Q: The target is a bacterial putative pre-16S rRNA nuclease: MENEVKNYLGIDWGESKIGLALADGETKMAFAYGALKNDKNIISQLAEIIKKEDISAVVMGVPVYFDQEGKTFLGKKMAQKIKEATGAEIIFQNEIFSTQSAQKNLIQSGAKKISLDDAEAARVILESYLENIR

The starting design is a 68-residue minibinder: SEEEERVLEVAARTLERARRKVAEYLRENPGASDEAVARFLRRMRRLVERFLEFPRNVLEEIRRRRAQ

How does it sit on the target?

A: Every structure and outcome here is predicted by computation rather than measured. The binder lays two helices against the target. On helix 1, Val7 and Val10 touch the target's Leu116, and Thr14 meets its Phe31. On helix 2, Leu47, Val48 and Phe51 gather around that same ring, while Arg43 and Arg50 pair with acidic target residues.

Q: What happens with Lys21Tyr, Phe40Asn and Phe54Lys in the binder?

A: This mutant is computed to be strongly unfavorable. Originally, Lys21 rests on the target's Met29, Phe40 on its Thr27, and Phe54 between its Ala32 to Gly34 strand and its helical Leu116 and Ala119. The mutant cannot be placed reliably. Putting a charge in that largely nonpolar site is one plausible cause, and the start remains the incumbent, the best design so far.

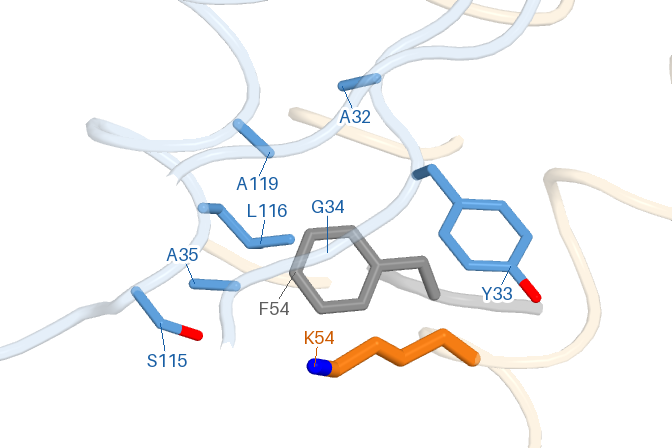
Phe54Lys near target Tyr33, Leu116 and Ala119, with the old side chain gray, the new one orange and target residues blue. Throughout, dashed lines are the polar contacts of just the one model drawn; the description keeps to bonds found in a majority of the models.

Q: And Met44Arg with Leu47Tyr, on helix 2?

A: The pair is also computed to be strongly unfavorable. Met44 lies against the target's Thr27 and Met29, which arginine only grazes. Tyr47 keeps target Phe31 and hydrogen-bonds to the backbone of Ala23, but gives up Asp24 and Thr27. The binder's Val48 and Phe51 lose packing too, suggesting that the larger, more polar side chains fit poorly.

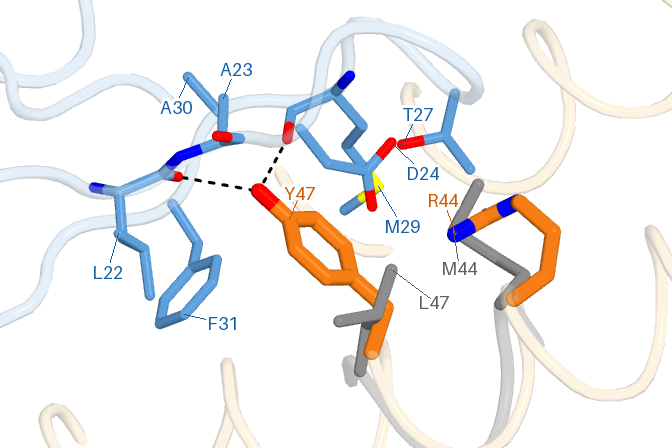
Leu47Tyr and Met44Arg with target Ala23, Thr27, Met29 and Phe31.

Q: What about Arg6Val, Met44Leu and Leu47Pro?

A: Together they are computed to be unfavorable. Val6 loses arginine's contacts with the target's Lys112 and Ile114. Leu44 keeps methionine's partners, and Pro47 meets target Met29 and Phe31. The binder shifts, with Val7 and Val10 leaving target Leu116. Proline may distort helix 2, though its effect is not isolated.

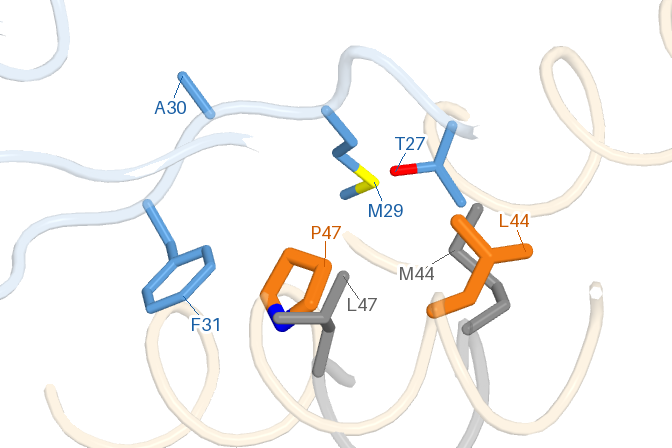
Leu47Pro and Met44Leu by target Thr27, Met29 and Phe31, with the old binder laid onto the new pose.

Q: How do Arg6Lys, Lys21Ile and Arg43Val fare?

A: They are computed to be unfavorable by a wide margin, and no dependable pose emerges. In the incumbent, Arg6 hydrogen-bonds to the target's Lys112 backbone, Lys21 touches its Met29, and Arg43 forms salt bridges with its Asp24 and Glu26. Valine cannot replace those bridges, which may be part of the cost.

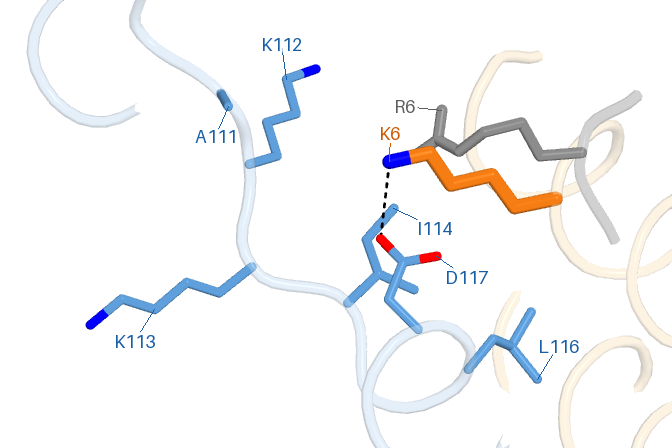
Arg6Lys beside target Lys112, Ile114 and Asp117.

Q: What comes of Arg19Gly and Arg66Ala?

A: This mutant is computed to be unfavorable. Neither position has a lasting target contact before or after, so contacts do not explain it. Glycine might loosen helix 1.

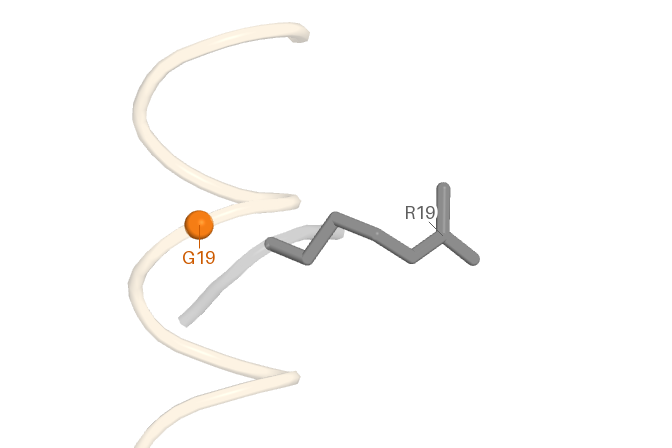
Arg19Gly, with no target residue close enough to draw.

Q: And Val10Arg with Lys21Arg, on helix 1?

A: The pair is computed to be favorable and becomes the incumbent. Arg10 still touches the target's Leu116, trading contact with its Glu120 for a salt bridge to Asp117. Arg21 stays on target Met29 and adds a hydrogen bond to the Thr27 backbone, although it nears the like charge of target Arg134. Either new polar link could contribute.

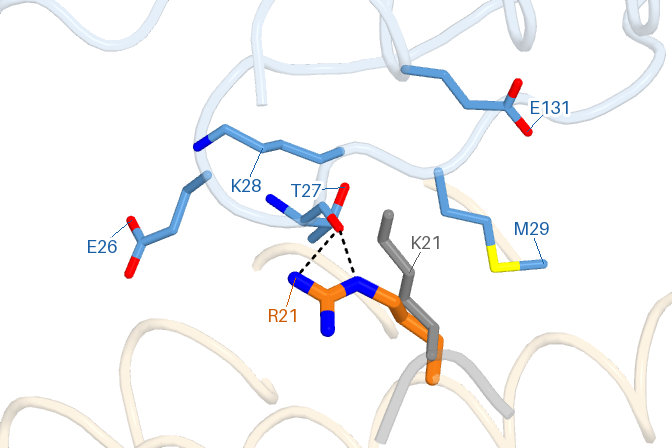
Lys21Arg next to target Thr27 and Met29.

Q: From that design, what do Arg10Gly, Thr14Lys and Phe54Arg do?

A: Their effect is computed to be strongly unfavorable. Gly10 loses the target's Leu116 and Asp117, Lys14 leaves its Phe31 and merely brushes Met29, and Arg54 keeps none of phenylalanine's contacts. The binder moves. As with lysine, a charge at position 54 seems ill suited, though other mutations accompany it both times.

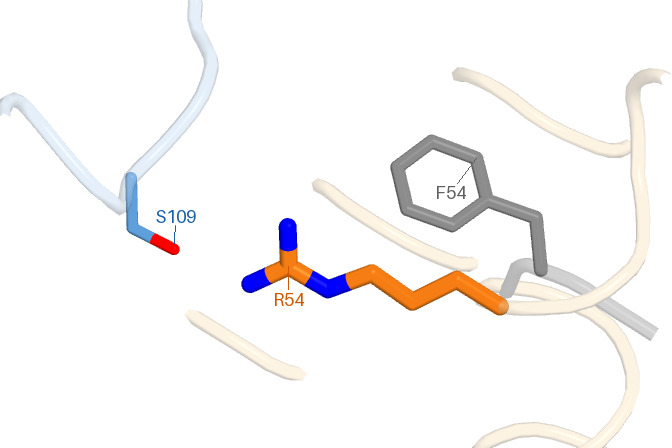
Phe54Arg and target Ser109, with the old binder laid onto the new pose.

Q: What about Arg6Tyr, Arg10Val and Phe51Ser?

A: This combination is computed to be favorable and takes over as incumbent, retaining Arg21. Arg6 and Arg10 both give up salt bridges to the target's Asp117, but Tyr6 hydrogen-bonds to it and joins the restored Val10 on target Leu116. Ser51 still touches target Phe31 and replaces packing against Ala32 with a hydrogen bond to its backbone. Both new side chains combine packing with a polar bond, which may explain the gain.

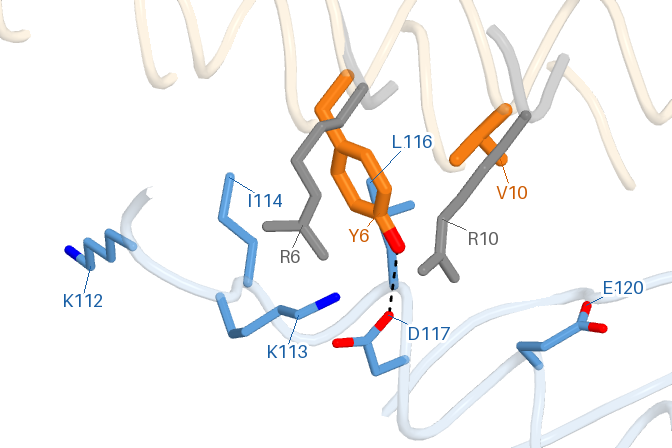
Arg6Tyr and Arg10Val facing target Leu116, Asp117 and Glu120.

Q: How does a mutant with Glu2Leu, Arg17His and Phe40Thr compare?

A: It is computed to be highly unfavorable. Position 2 has no stable contact either way. His17 exchanges the target's Met29 and Arg123 for hydrogen bonds to its Glu127 and Ala30 backbone, while Thr40 loses phenylalanine's hold on target Glu26 and Thr27. The pose shifts, taking the binder's Thr14 and Ala18 off target Phe31, and the hydrogen bonds apparently do not compensate.

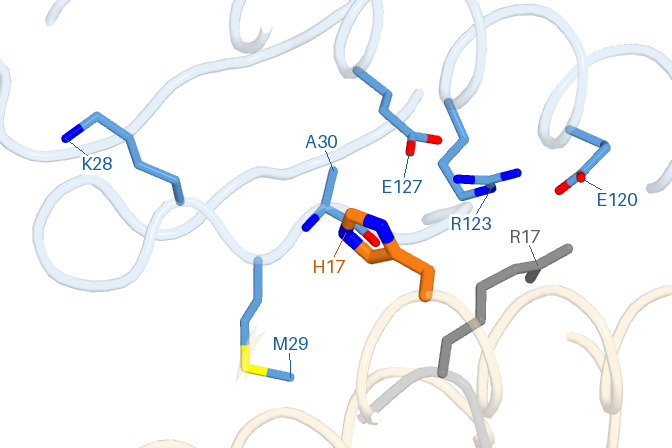
Arg17His among target Met29, Ala30, Arg123 and Glu127.

Q: And Glu24Arg with Arg50Leu?

A: That pair is computed to be about neutral, so the incumbent stays. The binder's Glu24 only skims target Arg134, and Arg24 finds no regular partner. Leu50 loses the salt bridge to the target's Glu53 but still lies against it, Leu22 and Tyr33. Packing may matter more than charge here.

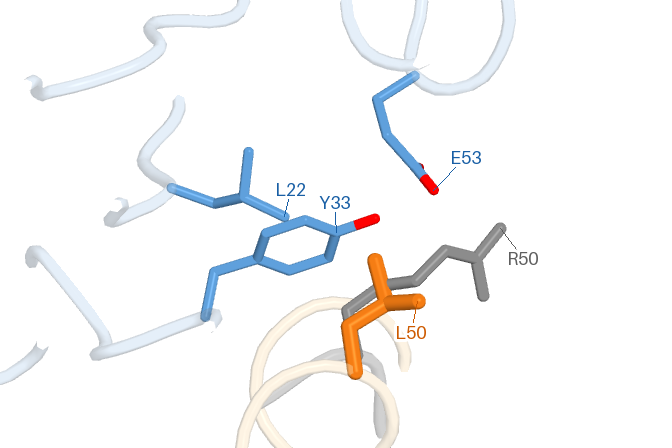
Arg50Leu with target Leu22, Tyr33 and Glu53.

Q: What happens with Val7Met and Met44Asp?

A: The result is computed to be strongly unfavorable. In the incumbent, Val7 touches the target's Leu116, and Met44 its Thr27 and Phe31; the mutant's placement is too uncertain to assign contacts. Aspartate, like arginine earlier, brings charge to a position that seems to prefer nonpolar packing, although Met7 could also contribute.

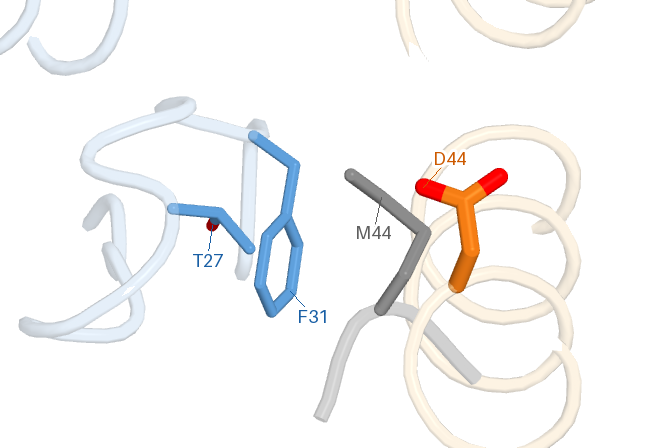
Met44Asp near target Thr27 and Phe31.

Q: What of Ala18Val and Ser51Met?

A: These are computed to be unfavorable. Val18 leaves the target's Phe31 and hardly reaches its Met29. Met51 keeps Phe31 but lacks serine's bond to the target's Ala32 backbone. The binder shifts, and Thr14 also comes off the ring, perhaps because there is little room for added bulk.

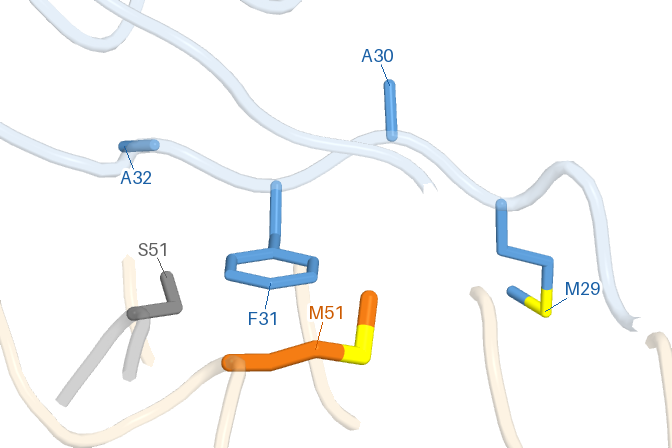
Ser51Met beside target Phe31 and Ala32.

Q: And Arg39Lys, Arg46Gln and Ser51Asn, all on helix 2?

A: The trio is computed to be very unfavorable. Lys39 fails to keep the salt bridge to the target's Glu26, and Gln46 loses both a salt bridge and a backbone hydrogen bond to its Glu53. Asn51 touches target Phe31 without bonding to Ala32. Losing these polar links together probably adds up.

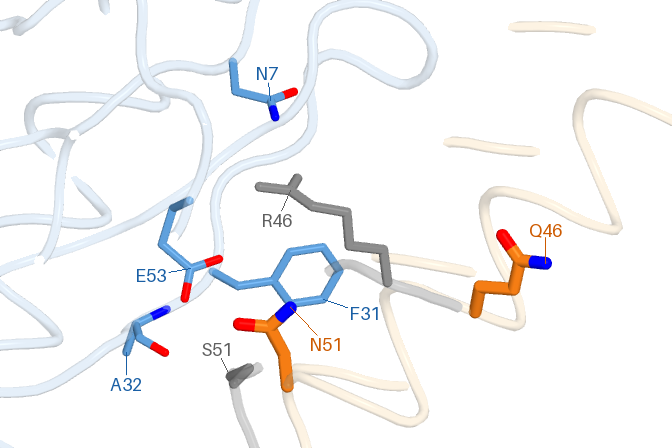
Ser51Asn and Arg46Gln with target Asn7, Phe31, Ala32 and Glu53.

Q: What does Glu3Leu do alone?

A: It is computed to be unfavorable. Glu3, near the start of helix 1, lightly touches the target's Lys112, whereas leucine has no consistent partner. The binder's Tyr6 and Val10 gain packing, but its Thr14 and Ala18 leave target Phe31, and its Arg21 leaves Met29. Gains at one end of the helix seem not to repay losses farther along.

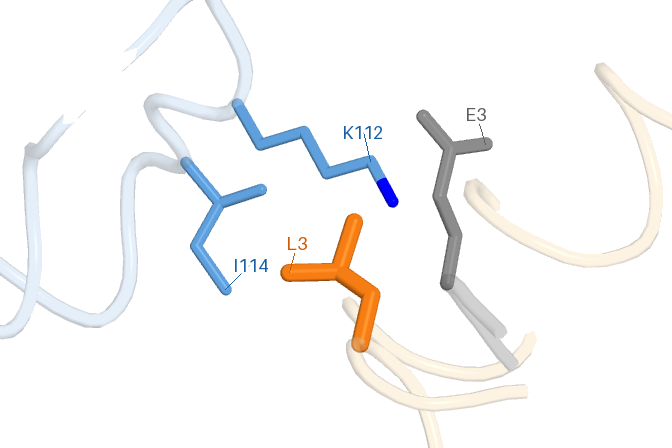
Glu3Leu near target Lys112 and Ile114.

Q: How about Val58Trp?

A: That mutation is computed to be unfavorable as well. Valine on helix 2 rests against the target's Ile114, while tryptophan meets its Lys113 and Leu116 instead. This exchange does not clearly explain the result.

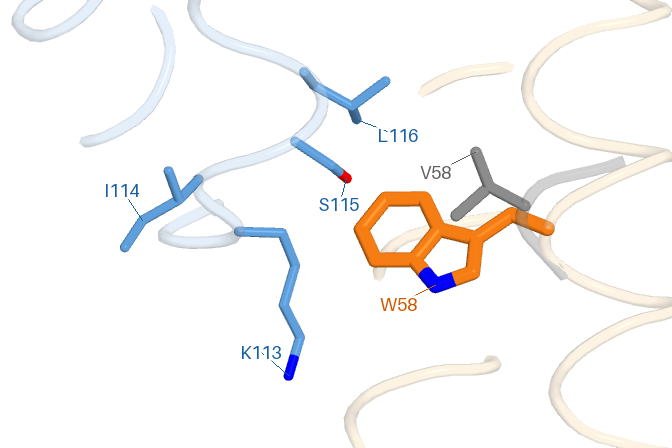
Val58Trp alongside target Lys113, Ile114 and Leu116.

Q: And Val48Ala?

A: Shortening this helix 2 side chain is computed to be unfavorable. Valine reaches the target's Phe31 and alanine does not. The binder's Thr14 and Ala18 lose the ring too, suggesting that Val48 helps both helices close around it.

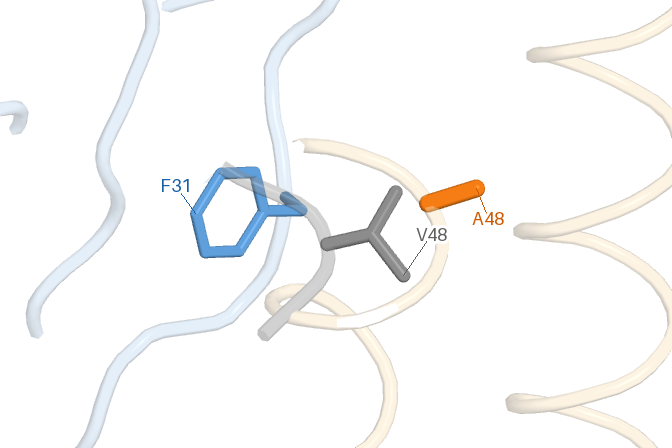
Val48Ala next to target Phe31.

Q: What about Pro55Ile?

A: This mutant is computed to be favorable and becomes the incumbent. Proline and isoleucine both just graze the target's Leu116, though the binder's Tyr6 gains contact with target Ile114. Local contacts explain little. Isoleucine restores the backbone hydrogen bond donor that proline lacks, so it may steady helix 2.

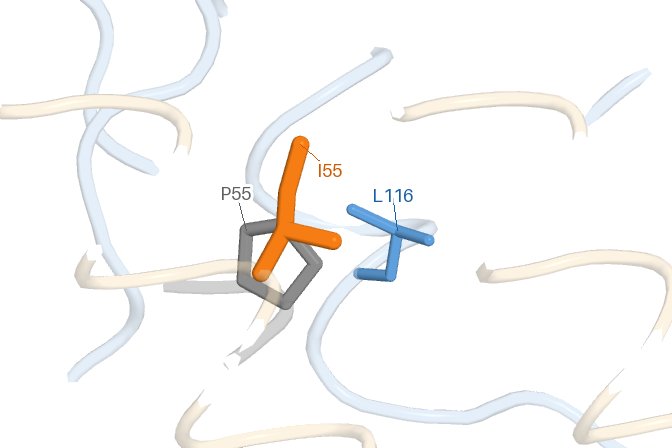
Pro55Ile beside target Leu116.

Q: Which design is best overall?

A: The one carrying Arg6Tyr, Lys21Arg, Phe51Ser and Pro55Ile. It is computed to be far more favorable than the start, with a confidently predicted interface. Its sequence is: SEEEEYVLEVAARTLERARRRVAEYLRENPGASDEAVARFLRRMRRLVERSLEFIRNVLEEIRRRRAQ

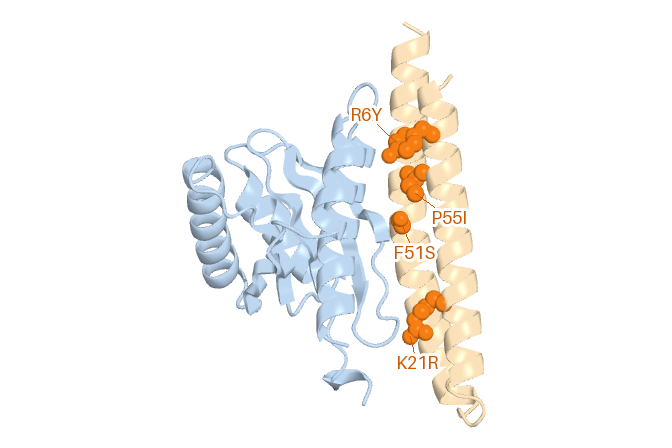
The whole final complex, with the target pale blue, the binder pale orange and side chains that differ from the start as orange spheres.

Q: What does this target want from a binder?

A: The predictions favor snug packing around two target residues. Its Phe31 is surrounded by the binder's small Thr14 and Ala18 and nonpolar Met44, Leu47 and Val48. Its Leu116 is covered by the binder's Val7 and Val10 and aromatic Tyr6 and Phe54.

They also favor polar links around that packing: Tyr6 to the target's Asp117, a small Ser51 to its Ala32 backbone, Arg21 to its Thr27 backbone, and arginines at 39, 43 and 46 facing its Glu26 and Glu53. Binder position 50 appears to tolerate leucine, and isoleucine is preferred to proline at 55.

They disfavor trimming Val48, tryptophan at 58 and leucine at 3. Charge at 44 or 54, larger side chains at 51, and proline or glycine within the helices also look worth avoiding, though much of that evidence comes from mutants with several changes at once.